Student: How can an antibody cover a site where exposed aromatic rings, which favor nonpolar company, lie beside arginines and loop backbone that need polar partners? The target is a DUF1905 domain-containing protein from Actinomycetes.

Target sequence: MPFHATLVRRPGPGGWVFAPVPGSHAPEVAGPFGRVPVTATVDGHTWATSVWRDREAGWLLPVPARVRRGKDDGDTVIAEVAVDPGRL

Starting antibody Fv: VH: EVQLVQSGAEVKKPGSSVKVSCKASGGSFSEHIISWVRQAPGQGLEWMGGILSLVDLINYAQKFQGRVTITADESTSTAYMELSSLRSEDTAVYYCARLGKDGWWLDIWGQGTLVTVSS VL: NFMLTQPHSVSESPGKTVTISCTRSSGSIGSGFVYWYQQRPGSAPTTVIYRNTNRPSGVPDRFSGSIDSSSNSASLTISGLKTEDEADYYCQSGDNSRNIVVFGGGTKLTVL

The predicted pose of the binder on its target:
Amino acid sequence: MPFHATLVRRPGPGGWVFAPVPGSHAPEVAGPFGRVPVTATVDGHTWATSVWRDREAGWLLPVPARVRRGKDDGDTVIAEVAVDPGRL
Amino acid sequence: EVQLVQSGAEVKKPGSSVKVSCKASGGSFSEHIISWVRQAPGQGLEWMGGILSLVDLINYAQKFQGRVTITADESTSTAYMELSSLRSEDTAVYYCARLGKDGWWLDIWGQGTLVTVSS
Amino acid sequence: NFMLTQPHSVSESPGKTVTISCTRSSGSIGSGFVYWYQQRPGSAPTTVIYRNTNRPSGVPDRFSGSIDSSSNSASLTISGLKTEDEADYYCQSGDNSRNIVVFGGGTKLTVL
């Protein structure tokens, strides 16, 4: 099911941008190092990636620059994640 | 093609420290877990710990807790493993290996770094 | 906390079939995936089986992996043995609860 997310750029050397995933749309169990492989869709672009359970920030979907197409911290996207059970 | 290239062999005295580097070529360094695995002569593989630099998450095997430090530098796509208070039993080949995006698969291995601890 | 136990060594003649076992000490073998690595002397390990049964590109189909729930074990089977198969073989799984990698003790395969 799709959800709206406000993109967040996390501090640090990588400066990665994430879409927070609400608990109602997040995986039920975590994999290695909190990773769960997913097929993600953000603003109509679909790709294979993972979501990560951060102990403090909850579930995070990293959104690469090629997918964001100029959107950055504070911008809103429409996102969807589906667990890829074949990659668990 | 993704490759992991490690720093060269080292000879160390007991009580010192060693720091081994592991440089990744190819994209998505931050999204993969880089693990360290050692192998003493004639012995099996022993996992030491791993780092996921995307969210700065580090985990160590209990045996090495307190002596091993694993770090990463995203700007150079390089992971490091430092082992302190070296003993002769720490003589081994040290590998870095990447957990791929498929579960617990160590899909790419570095060439190994021989660390010899002798007086 | 679980361990993976392998025989220390196995041997068999060229052209024959060998099976290397990997027994999990606690919890179900089926609760995770099993990976198999080949290591020739002086070289880093390379994958021969991932996710219980799958072969990476370039691994001959005479290498196969399987799971047996009744014995709580995984197996690597190598048919049509060649002298080049002489190597050490490791099974490996992950422990999600402790967030660690677990290796089997390794098996030396001798092809006589």

Tutor: We can compare variants, each built on the running best and judged against it. All structures and binding changes here are computed, not measured. H: and L: mark the antibody's heavy and light chains, numbered sequentially along each, and target residues have no prefix.

Student: The first variant combines H:K101D in CDR-H3 with L:V101A in CDR-L3. What happens?

Tutor: H:Lys101 only grazes Arg35, Pro37 and Arg87, and L:Val101 has no lasting target contact. Predicted affinity is higher with the pair, which becomes the running best. H:Asp101 forms a salt bridge and a backbone hydrogen bond with Arg35, though H:Gly103 loses its bond to that residue. L:Ala101 stays out of contact. Reversing a positive charge near two arginines is a plausible reason, but neither edit is tested alone.

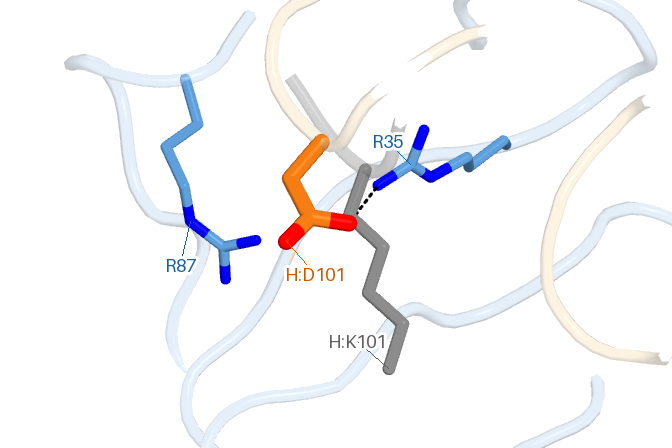
H:K101D beside Arg35 and Arg87, with the old side chain gray, the new one orange and target residues blue. In every panel, a dashed line is a polar contact in that particular model; the text counts only contacts that most of the models share.

Student: What about H:L99W with H:W104L, both in CDR-H3?

Tutor: H:Leu99 rests on Pro32, and H:Trp104 on Pro32 and Phe33. Predicted binding is greatly reduced. The model cannot place this variant reliably, so there are no new contacts to explain the drop.

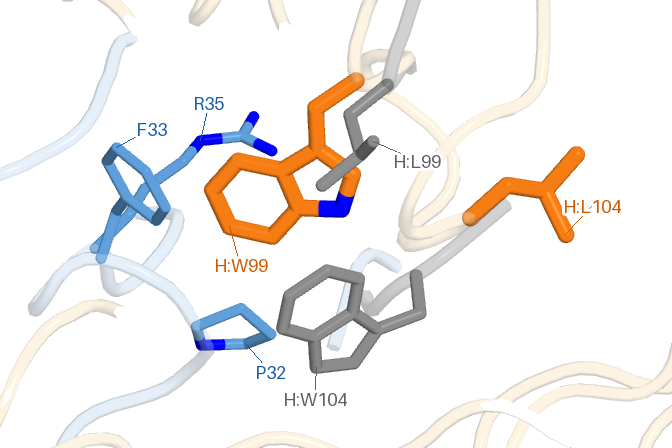
H:L99W and H:W104L with Pro32, Phe33 and Arg35.

Student: H:Ile33 in CDR-H1 also lies against Pro32 and Phe33. How does H:I33L fare?

Tutor: It is expected to hurt. Leucine keeps Phe33 but loses Pro32, even as L:Arg51 gains packing on Leu88. Isoleucine branches closer to the backbone, which may fit this spot better.

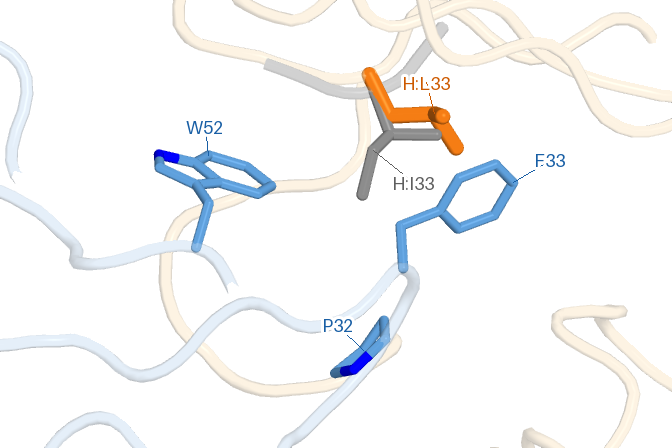
H:I33L near Pro32, Phe33 and Trp52.

Student: And H:E31I in CDR-H1 together with L:N99I in CDR-L3?

Tutor: H:Glu31 leans on Trp16, while L:Asn99 touches Phe33 and hydrogen-bonds to its backbone. Predicted affinity is far lower, and the bound arrangement is uncertain. An isoleucine side chain cannot supply the asparagine's hydrogen bond, which could matter, but either edit may be responsible.

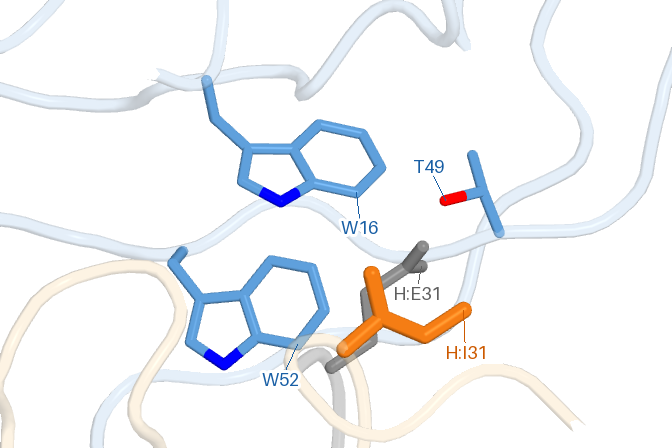
H:E31I with Trp16, Thr49 and Trp52.

Student: H:Leu54 in CDR-H2 sits among Trp16, Phe18, Trp52 and Pro62. What does H:L54I do?

Tutor: Predicted binding is essentially unchanged, so the running best keeps leucine. Isoleucine reaches the same residues, suggesting that this hydrophobic patch accepts either shape at this size.

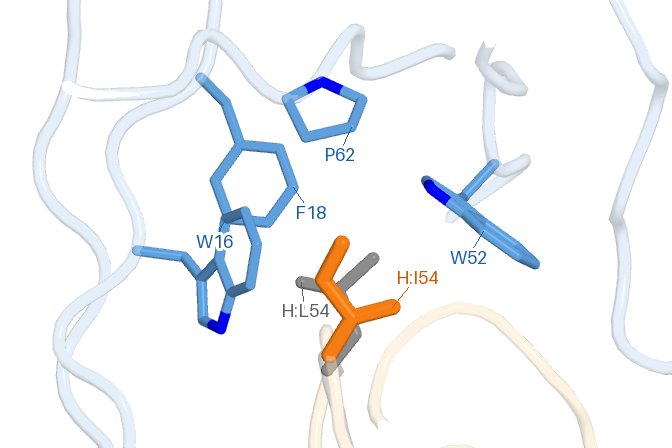
H:L54I among Trp16, Phe18, Trp52 and Pro62.

Student: Suppose we pair H:L54Y, on that patch, with H:W104M, replacing the ring against Pro32 and Phe33?

Tutor: That is expected to hurt badly. No dependable structure emerges. Tyrosine might crowd the patch, and methionine lacks tryptophan's broad face, but both explanations are conjecture.

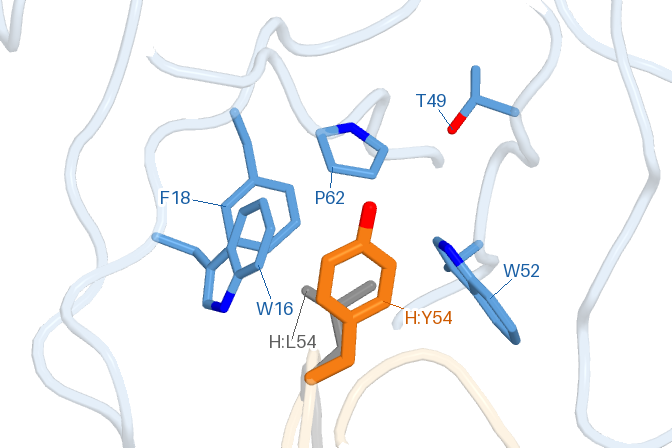
H:L54Y with Trp16, Phe18, Thr49, Trp52 and Pro62.

Student: H:Asn59 in CDR-H2 touches Phe33. What comes of H:N59W?

Tutor: Predicted affinity is lower. Tryptophan still meets Phe33, but H:Leu57 loses that ring, and H:Ile33 and H:Leu99 both lose Pro32. The larger side chain seems to disturb its neighbors' packing.

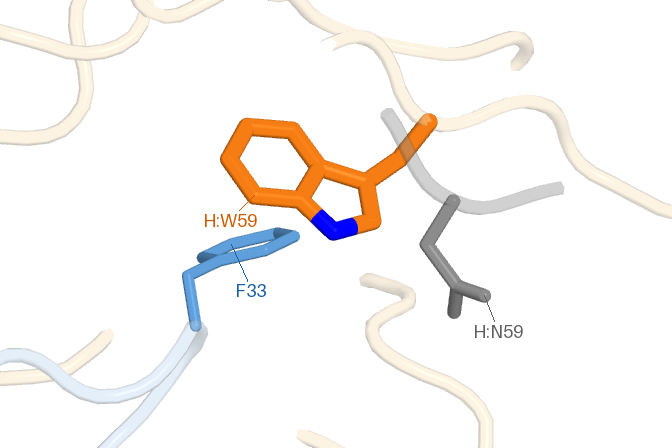
H:N59W beside Phe33.

Student: In CDR-H1, H:Ser30 and H:Glu31 both contact Trp16. How about H:S30L with H:E31M?

Tutor: Predicted binding stays about the same, and neither edit is kept. Both new residues touch Trp16, and methionine also reaches Trp52 and Pro62. Hydrogen bonds appear from H:Gly103 to Arg35 and from L:Asn96 to the Ala30 backbone. The contacts don't explain why these additions bring no clear gain.

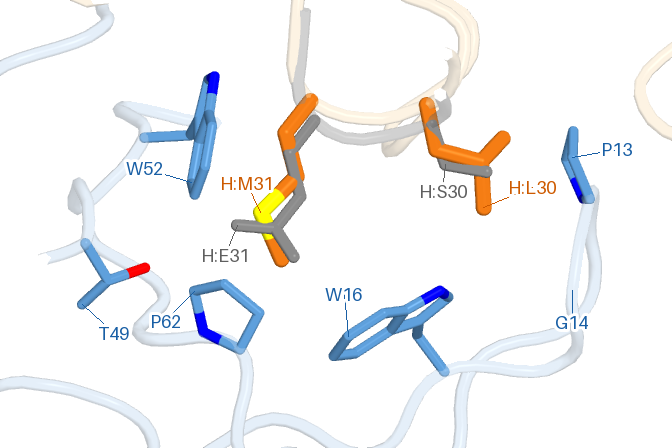
H:S30L and H:E31M near Trp16, Thr49, Trp52 and Pro62.

Student: What happens with H:G50F in CDR-H2 and H:G100Q in CDR-H3?

Tutor: H:Gly50 just brushes Phe33, and the H:Gly100 backbone hydrogen-bonds to Arg35. Predicted binding is reduced, with no trustworthy placement to inspect. Glycine permits tight spaces and unusual backbone angles, and either position may depend on that.

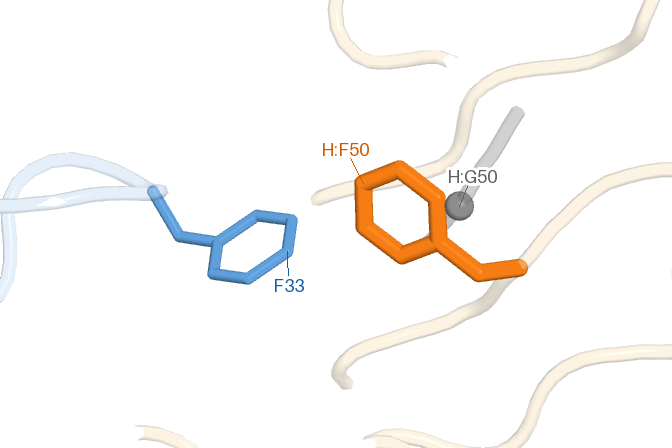
H:G50F beside Phe33.

Student: H:Val55 in CDR-H2 rests against Phe18. What is predicted for H:V55L?

Tutor: Predicted affinity is much higher, making this the running best. Leucine keeps Phe18 and extends to Arg10 and Trp52. H:Ile33 also gains Trp52 and H:Gly103 regains its bond to Arg35, although H:Leu57 and H:Trp104 lose Phe33. The extra carbon probably fills space beside the aromatic rings that valine cannot reach.

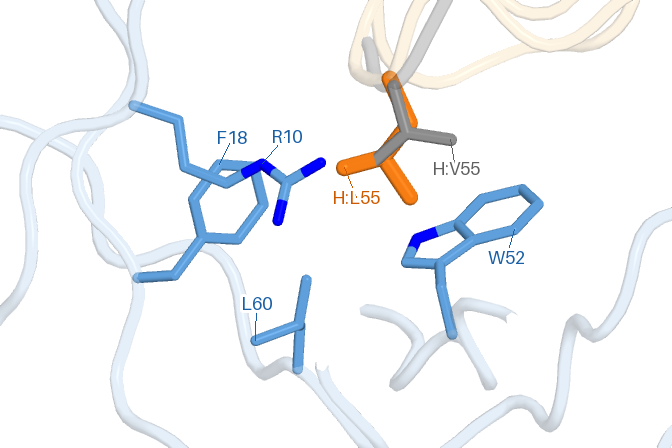
H:V55L with Arg10, Phe18, Trp52 and Leu60.

Student: From there, what about H:E31S with L:R51N in CDR-L2?

Tutor: H:Glu31 now hydrogen-bonds to Thr49 as well as touching Trp16. L:Arg51 bonds to the backbone of Pro85, Gly86 and Leu88 and lies against Gly86 and Arg87. The pair is expected to hurt. Serine merely skims Trp52, asparagine makes no persistent contact, and H:Leu55 loses Arg10. Both replacements appear too short to reach the former partners.

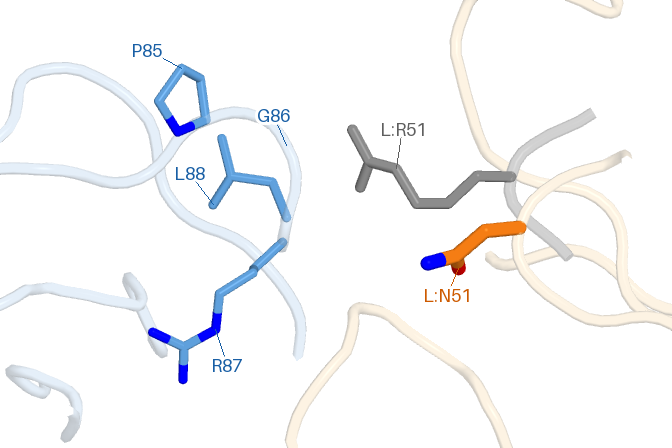
L:R51N beside Pro85, Gly86, Arg87 and Leu88.

Student: And H:S30I alone, where the serine touches Trp16?

Tutor: Predicted binding is reduced. Isoleucine still meets Trp16, but hydrogen bonds disappear between H:Glu31 and Thr49, framework H:Glu74 and Trp16, and the backbones of H:Gly103 and Arg87. The branched side chain may shift how the antibody sits.

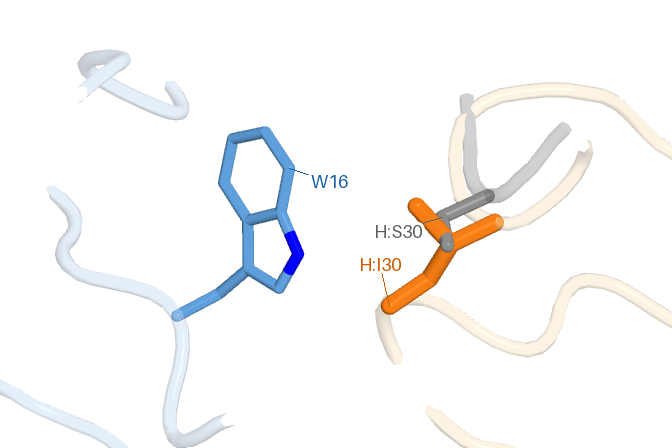
H:S30I beside Trp16.

Student: How does H:L57K in CDR-H2 do alongside H:D102N in CDR-H3?

Tutor: Both old residues make only glancing contacts, H:Leu57 with Phe33 and Asp54, and H:Asp102 with Arg35, Gly86, Arg87 and Leu88. Predicted binding is improved, and both edits join the running best. H:Lys57 forms a salt bridge with Asp54, while H:Asn102 hydrogen-bonds to the Gly86 backbone and lies against Arg87. Backbone bonds form from H:Glu31 to Arg35 and H:Asp101 to Arg87, while H:Leu99 loses Pro32 and H:Gly103 its bond to Arg35. Each new side chain seems to find a suitable polar partner, but their contributions cannot be separated.

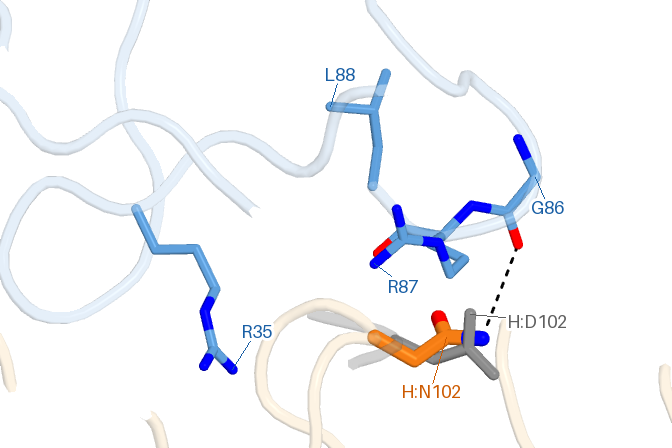
H:D102N with Arg35, Gly86, Arg87 and Leu88.

Student: What follows from H:L55Y with H:G103Q?

Tutor: H:Leu55 contacts Arg10, Phe18 and Trp52, and H:Gly103 in CDR-H3 bonds backbone to backbone with Arg87. Predicted affinity is far lower. Tyrosine keeps leucine's partners, and glutamine touches Pro32 and Leu88, but glycine's bond is gone. H:Asp101 loses its backbone bond and the salt bridge it now has with Arg87, and H:Glu31 loses its bond to Arg35. A side chain at H:103 may distort the loop, though tyrosine's bulk could also contribute.

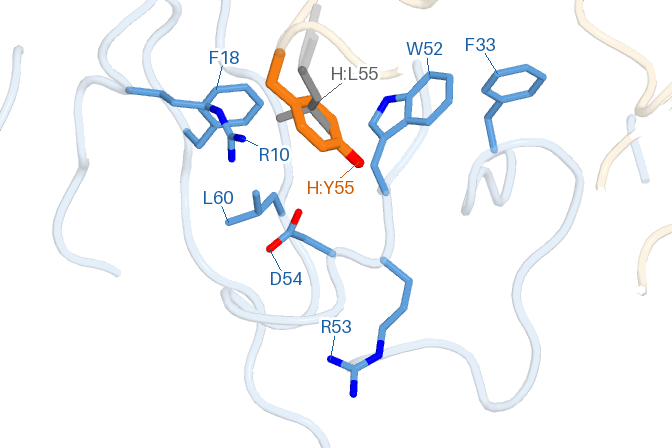
H:L55Y with nearby residues including Arg10, Phe18 and Trp52.

Student: Within CDR-H2, what about H:L52Y plus H:L54Q?

Tutor: H:Leu52 lies on Trp52, and H:Leu54 on Trp16, Phe18, Trp52 and Pro62. Together the edits are expected to hurt. Tyrosine keeps Trp52 and adds a hydrogen bond to it, but glutamine retains only Trp16, and H:Glu31 loses Trp16, Arg35 and Thr49. New contacts by H:Leu55 and H:Lys57 do not compensate. A polar amide is probably a poor match for the hydrophobic patch.

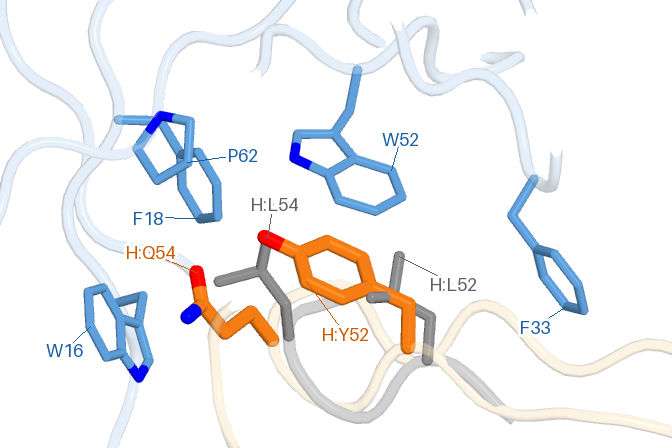
H:L52Y and H:L54Q among Trp16, Phe18, Phe33, Trp52 and Pro62.

Student: H:Ser30 touches Trp16, and H:Trp104 now rests on Pro32 alone. What do H:S30M and H:W104L give?

Tutor: Predicted binding is sharply reduced. Methionine keeps Trp16, but leucine has no stable hold on the target. Although CDR-H2 gains contacts with Phe33 and Arg53, H:Asp101 loses its packing and salt bridge with Arg87, and H:Glu31 its bond to Arg35. The tryptophan may brace CDR-H3 as well as covering Pro32.

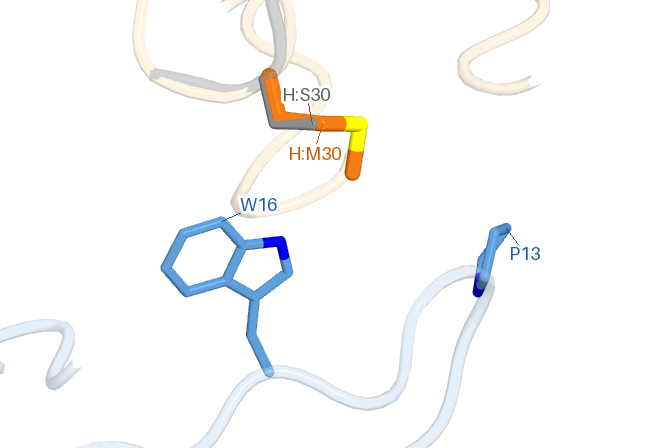
H:S30M near Pro13 and Trp16.

Student: And H:S30F combined with H:N102F?

Tutor: The serine sits against Trp16, while H:Asn102 bonds to the Gly86 backbone and touches Arg87. Predicted affinity is lower. The phenylalanines contact those same residues, but the Gly86 bond is lost, along with bonds from H:Glu31 to Arg35 and Thr49 and from H:Asp101 to Arg87. Nonpolar packing apparently cannot replace them, even with gains elsewhere at Pro32 and Arg53.

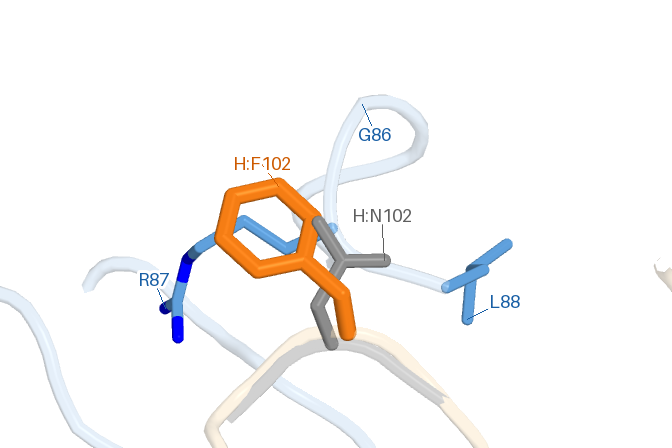
H:N102F beside Gly86, Arg87 and Leu88.

Student: What happens when H:E31M accompanies H:W104M?

Tutor: H:Glu31 engages Trp16, Arg35 and Thr49, and H:Trp104 covers Pro32. This pair is expected to hurt greatly. H:Met31 touches Trp16 and Pro62 without the old hydrogen bonds, and H:Met104 finds no consistent partner. H:Ser30 and H:Lys57 gain contacts, but CDR-H3 loses packing and its salt bridge at Arg87. Since H:E31M is tolerated in an earlier pair, suspicion falls on losing the tryptophan, though that edit is never isolated.

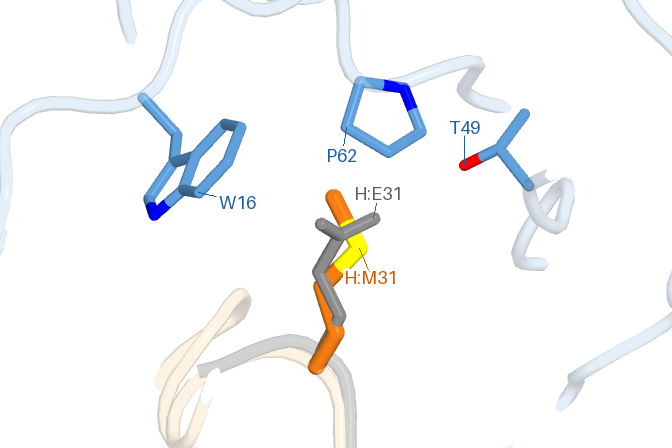
H:E31M with Trp16, Thr49 and Pro62.

Student: Which design is best overall?

Tutor: It carries H:V55L, H:L57K, H:K101D, H:D102N and L:V101A. Its predicted affinity is far higher than the starting design's, and its interface is modelled with confidence.

Final sequence: VH: EVQLVQSGAEVKKPGSSVKVSCKASGGSFSEHIISWVRQAPGQGLEWMGGILSLLDKINYAQKFQGRVTITADESTSTAYMELSSLRSEDTAVYYCARLGDNGWWLDIWGQGTLVTVSS VL: NFMLTQPHSVSESPGKTVTISCTRSSGSIGSGFVYWYQQRPGSAPTTVIYRNTNRPSGVPDRFSGSIDSSSNSASLTISGLKTEDEADYYCQSGDNSRNIAVFGGGTKLTVL

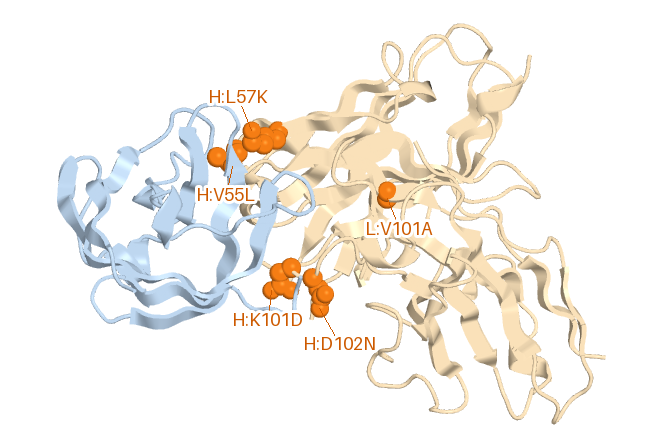
The whole final complex, with the target pale blue, the binder pale orange and side chains that differ from the start as orange spheres.

Student: So what does this target want from a binder?

Tutor: The predictions favor medium-sized aliphatic side chains on the patch around Trp16, Phe18 and Trp52: leucine or isoleucine at H:54, and leucine at H:55, the clearest gain from a single edit. Around Pro32 and Phe33, they favor keeping H:Ile33, H:Asn59, L:Asn99 and H:Trp104. Every variant lacking that tryptophan has much lower predicted affinity, although each carries a second edit.

The polar regions appear to want complementary charges and hydrogen bonds: H:Asp101 near Arg35 and Arg87, H:Lys57 opposite Asp54, and H:Asn102 and L:Arg51 along the backbone from Pro85 to Leu88. Those preferences all rest on paired edits.

The predictions argue against isoleucine at H:30 and tryptophan at H:59. Less directly, they discourage tyrosine at H:54 or H:55, glutamine at H:54, and replacing the glycines at H:50, H:100 and H:103. They favor added hydrophobic bulk only where it fits and leaves the surrounding hydrogen bonds and salt bridges in place.